The target is the Antitoxin Xre/MbcA/ParS-like toxin-binding domain-containing protein from Enterobacterales.

Target sequence: MGLELDYIGDNAWNDLVKSFNEVYSNADVDILTEKMNGACDMAIVINGKIGLKGGLEWMKRKAKMLENIRPLDCLNDPELIKRLRQYLIELPC

Starting nanobody (VHH), numbered sequentially: QVQLQESGGGLVQPGGSLRLSCAASGFTFSESVMYWVRQAPEKGLEWVSTIFHNGILIYYADSVKGRFTVSRDNAKNTLYLQMNSLKPEDAAQYYCAKPANEGPDIPRRYRGQGTQVTVSS

Every structure and every judgment of binding here came from prediction, not from measurement.

## Mutant 1: P104Q

The first replacement was P to Q at position 104, in the binder's CDR3, where proline rested against target K64. The calculation strongly disfavored it, and the starting design remained the running best. The mutant could not be placed reliably on the target, so no new contacts were available to explain the result.

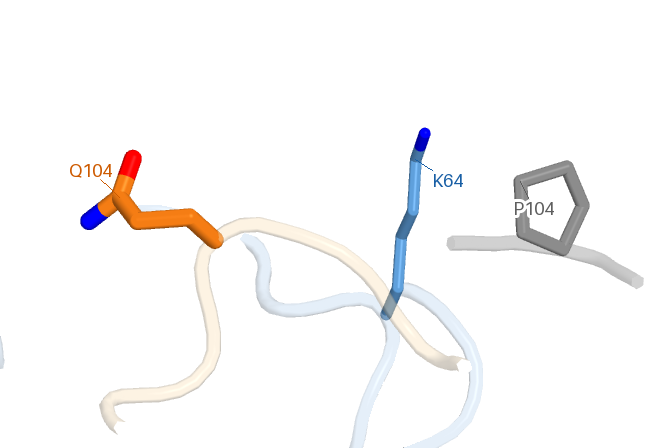
P to Q at position 104, overlaid on the earlier pose, with the old side chain gray, the new one orange and target K64 blue. The close-ups each come from a single predicted structure, whose polar contacts are dashed; the description keeps to bonds found in a majority of the models.

## Mutant 2: E31S

In CDR1, E to S at position 31 changed a residue that touched target C93 and shared a backbone-to-backbone hydrogen bond with it. This mutant was favored by the calculation and became the running best. S31 kept the hydrogen bond and lay against target P92. Removing a negative charge beside the target's C-terminus may have helped.

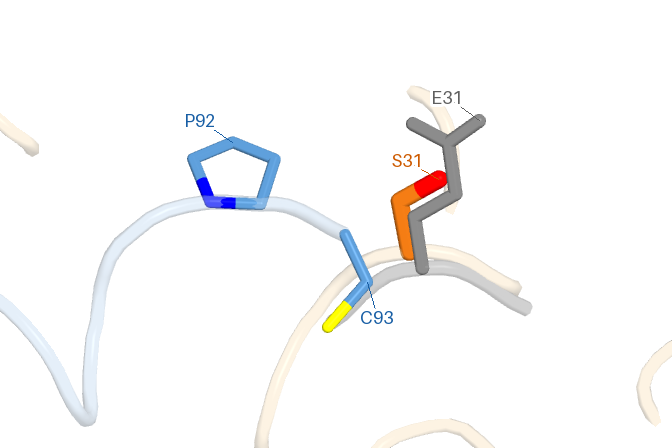
E to S at position 31, beside target P92 and C93.

## Mutant 3: F52Y

With S31 carried forward, F to Y at position 52 added a hydroxyl to a CDR2 ring nestled among target I8, L16 and I89. The replacement was strongly disfavored and was dropped. No dependable binding pose emerged. A plausible reason is that this hydrophobic patch offered the hydroxyl neither room nor a hydrogen-bond partner.

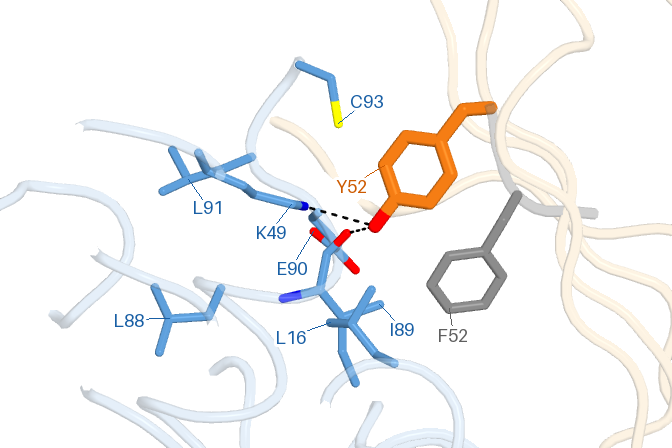
F to Y at position 52, with surrounding target residues including L16, I89 and E90.

## Mutant 4: F52I

F to I at position 52 offered the same target residues, I8, L16 and I89, a branched aliphatic side chain. By a wide margin, the calculation disfavored it against the running best. Its placement on the target was uncertain. Hydrophobicity alone was apparently insufficient, perhaps because isoleucine lacks the reach and flat face of a phenyl ring.

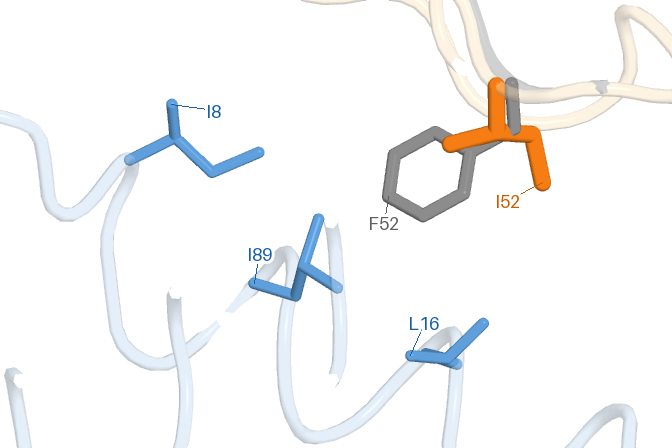
F to I at position 52, with target I8, L16 and I89.

## Mutant 5: P104D

Next came P to D at position 104, whose proline touched target K64 and E67 in the running best. The calculation strongly favored this mutant, making S31 with D104 the new running best.

D104 itself only grazed K64, but other CDR3 contacts changed. Binder E102 gained a hydrogen bond to target Y87 and binder D105 a salt bridge with target K64, while binder R108 lost its salt bridge with target D6. The benefit probably came from the loop settling differently. Since glutamine had fared so poorly here, it seemed to depend on aspartate's charge or shape, beyond the mere removal of proline.

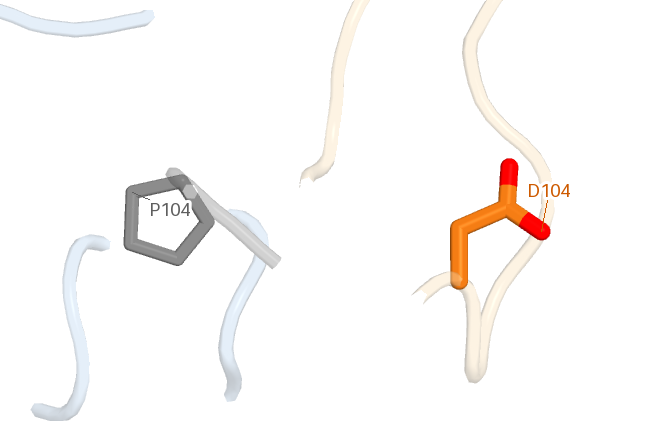
P to D at position 104, with the earlier binder overlaid on the mutant's pose and no target residue near enough to draw.

## Mutant 6: S31Q

S to Q at position 31 lengthened a residue that contacted target P92 and hydrogen-bonded to the backbone of C93. The calculation was indifferent, so the running best kept serine. Q31 touched both P92 and C93 and preserved the bond. A bond between backbones needs no particular side chain, which may explain why these neutral residues served about equally well.

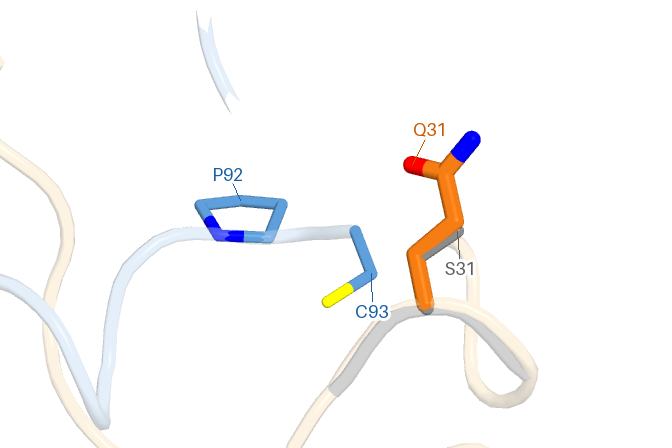
S to Q at position 31, next to target P92 and C93.

## Mutant 7: F52D

F to D at position 52 put a short acid in place of the ring lying against target I8, L16 and I89. This was heavily disfavored, and F52 stayed. The prediction gave no trustworthy pose. Aspartate would be expected both to give up nonpolar contact and to pay a penalty for burying its charge away from water.

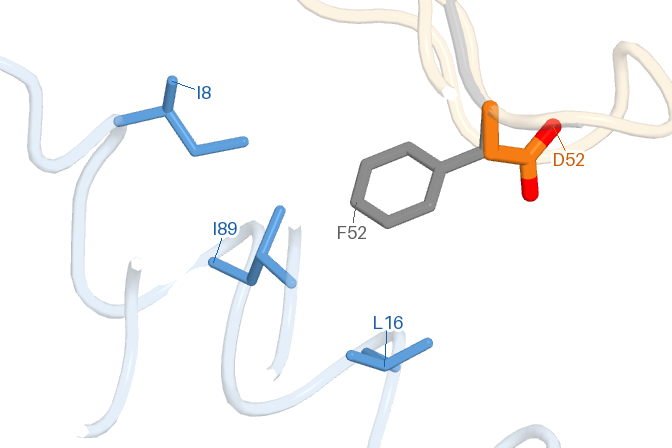
F to D at position 52, overlaid on the earlier pose with target I8, L16 and I89.

## Mutant 8: P107Y

In CDR3, P to Y at position 107 replaced a proline that leaned on target K64 and M65. Neither favored nor disfavored by the calculation, the mutant was not carried forward. Y107 touched M65 but no longer K64. The site appeared to have room for a larger ring without rewarding it.

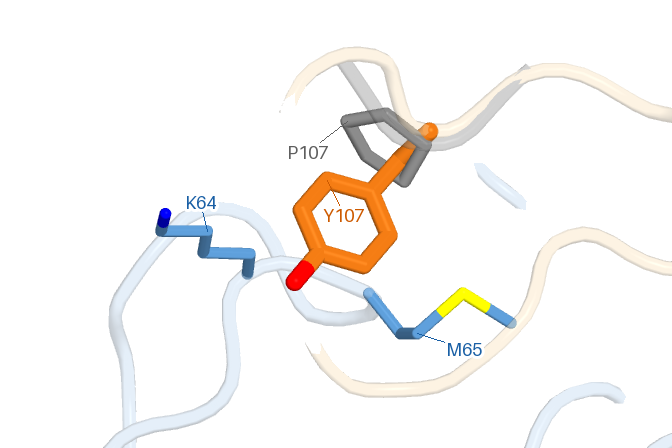
P to Y at position 107, near target K64 and M65.

## Mutant 9: A100V

A to V at position 100 enlarged a small CDR3 residue seated against target M65. The calculation disfavored the replacement, leaving the running best unchanged. Despite its extra bulk, V100 made only glancing contact with M65. Valine branches close to the backbone and may have nudged the loop out of a fit that alanine allowed.

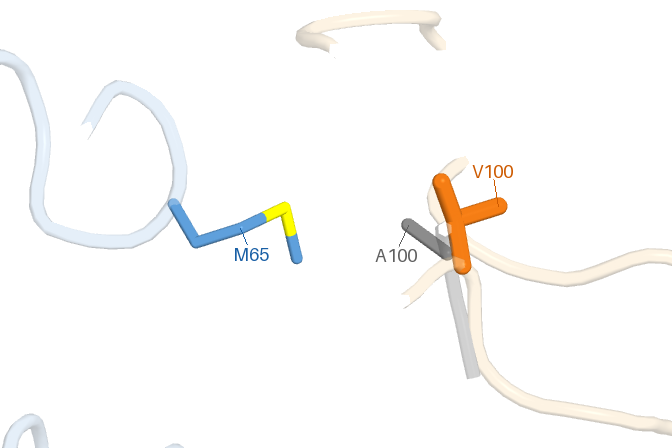
A to V at position 100, beside target M65.

## Mutant 10: F52Y with D104

F to Y at position 52 was tried again, now in a binder carrying D104, where F52 still met target I8, L16 and I89. It was strongly disfavored here too, and phenylalanine was retained. Once more the pose was unresolved, suggesting that the altered CDR3 contacts could not offset a hydroxyl at the hydrophobic patch.

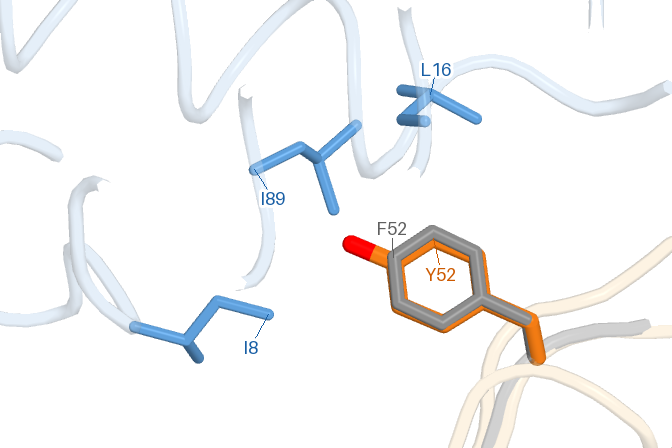
F to Y at position 52, superimposed on the earlier pose with target I8, L16 and I89.

## Mutant 11: H53L

H to L at position 53 changed the neighboring CDR2 residue, which sat against target C93. The running best held, as the calculation heavily disfavored leucine. L53 still touched C93, so the contacts did not explain the loss. Histidine's flat shape or polarity may have mattered at the end of the target chain.

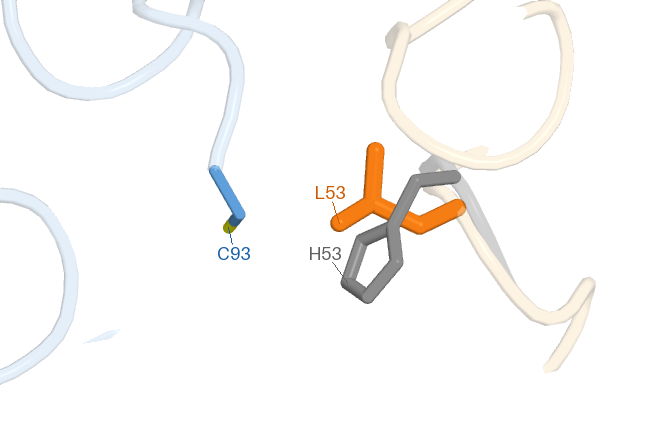
H to L at position 53, with target C93.

## Mutant 12: L57R

Also in CDR2, L to R at position 57 introduced a positive charge where leucine contacted target D15. The mutant was strongly disfavored and set aside. R57 merely brushed target D15, L16 and S19, forming no salt bridge. Elsewhere, binder S31 lost its backbone hydrogen bond with target C93, and binder F52 lost contact with target I8 and L16. The long, charged side chain likely shifted the binder and loosened these other contacts.

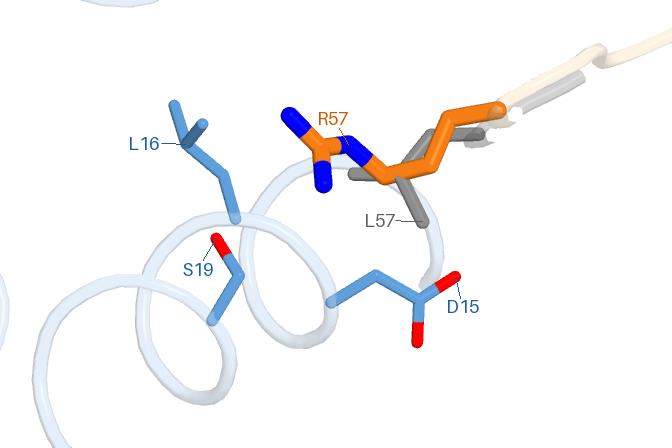
L to R at position 57, near target D15, L16 and S19.

## Mutant 13: E102L

E to L at position 102 removed a CDR3 acid that hydrogen-bonded to target Y87 and lay against both Y87 and L91. This replacement was disfavored by the calculation, and E102 stayed. L102 still touched both residues, but its side chain could not form the hydrogen bond. Losing that polar link was the likely cost.

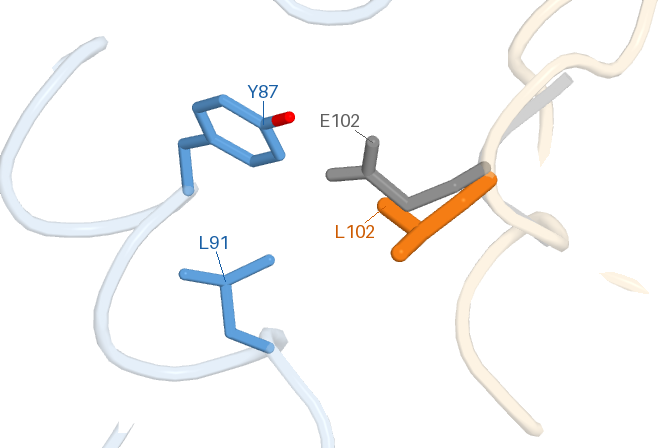
E to L at position 102, with target Y87 and L91.

## Mutant 14: E102D

E to D at position 102 kept the charge while shortening the side chain that met target Y87 and L91. The result was about level with the running best, which retained glutamate.

D102 preserved the hydrogen bond to Y87, touched target A63, M65 and Y87, and added hydrogen bonds involving the backbone at target K64 and M65. Binder R108 regained its salt bridge with target D6, whereas binder D105 lost its bridge with K64 and binder R109 its contact with D6. These gains and losses apparently cancelled out.

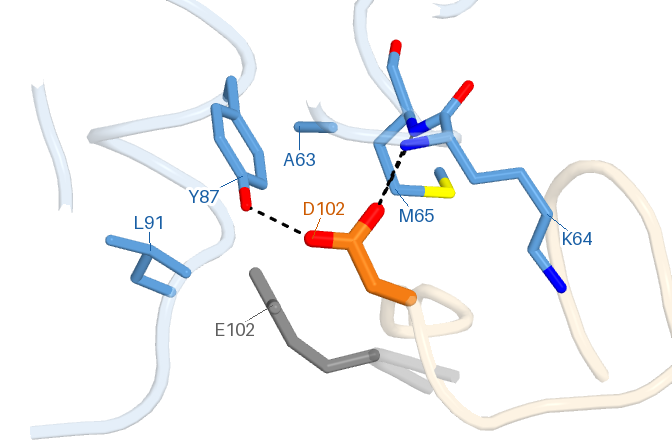
E to D at position 102, among target A63, K64, M65, Y87 and L91.

## Mutant 15: Y59F

Y to F at position 59 took the hydroxyl from a CDR2 tyrosine that rested on target A12 and hydrogen-bonded to D15. The calculation disfavored this by a large margin, and tyrosine was kept. F59 remained against A12 and D15 without the bond. A hydroxyl is a good donor to a carboxylate, and its loss probably accounted for the drop in predicted binding.

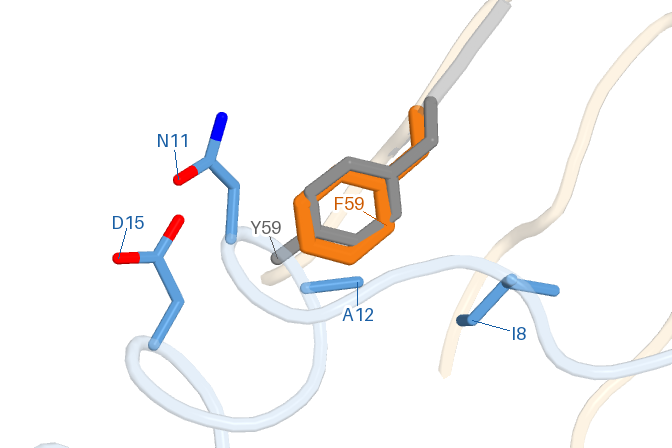
Y to F at position 59, with target I8, N11, A12 and D15.

## Mutant 16: G103W

G to W at position 103 placed a bulky ring in CDR3, where glycine had only skimmed target K64. Disfavored by the calculation, it did not displace the running best. W103 found no consistent partner on the target, and binder D105 lost its salt bridge with K64. The loop may have needed glycine's small size or backbone freedom to position D105.

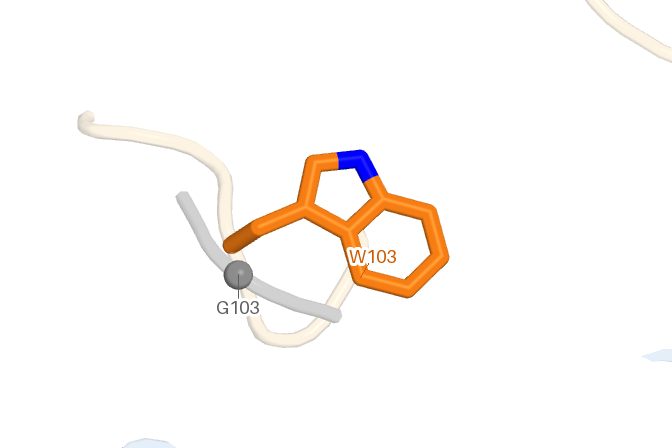
G to W at position 103, with no target residue close enough to draw.

## Mutant 17: Y35K

In CDR1, Y to K at position 35 replaced a tyrosine that hydrogen-bonded to target Q86 and E90 and pressed against E90. Lysine was strongly disfavored, and the running best stood. No reliable pose was obtained. Although lysine could in principle pair with E90, its flexible chain probably could not substitute for a rigid ring holding a hydroxyl in place.

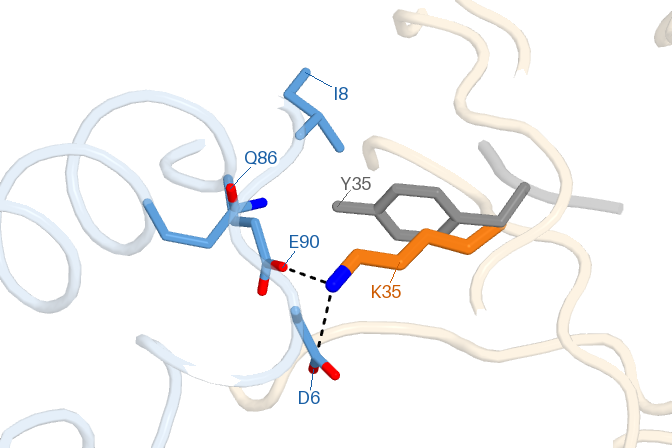
Y to K at position 35, with target D6, I8, Q86 and E90.

## The overall best design

The overall best was mutant 5, carrying E to S at position 31 and P to D at position 104. The calculation strongly favored it over the start, and its interface was predicted with confidence.

Final sequence: QVQLQESGGGLVQPGGSLRLSCAASGFTFSSSVMYWVRQAPEKGLEWVSTIFHNGILIYYADSVKGRFTVSRDNAKNTLYLQMNSLKPEDAAQYYCAKPANEGDDIPRRYRGQGTQVTVSS

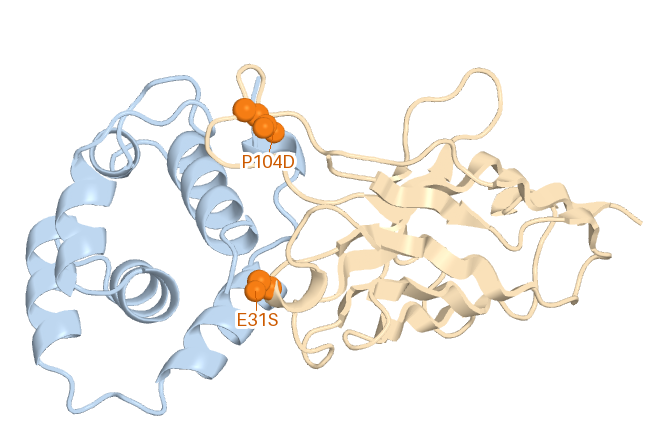
The whole final complex, with the target pale blue, the binder pale orange and the side chains that differ from the start as orange spheres.

## What this target wanted from a binder

In CDR2, the predictions favored phenylalanine at binder position 52 against target I8, L16 and I89, and tyrosine at 59 with its hydroxyl bonded to target D15. These similar rings were not interchangeable: the nonpolar patch appeared to suit a bare ring, and the acid a hydrogen-bond donor. Histidine was preferred to leucine at 53, and leucine to arginine at 57.

In CDR1, they favored tyrosine at 35, bonded to target Q86 and E90, and a neutral polar residue at 31, whose backbone met target C93. Binder V33, P99 and R109 also contacted E90, the last through a salt bridge, but were never varied.

In CDR3, they favored small residues at 100 and 103, either acid at 102 to bond with target Y87, and aspartate at 104, which came with a salt bridge from binder D105 to target K64. Position 107 accepted proline or tyrosine.

The predictions argued against replacing F52, removing the hydrogen-bonding groups at 59 or 102, and adding bulk at 100 or 103. They also argued against placing a positive charge at 35 or 57 simply because a target acid lay nearby.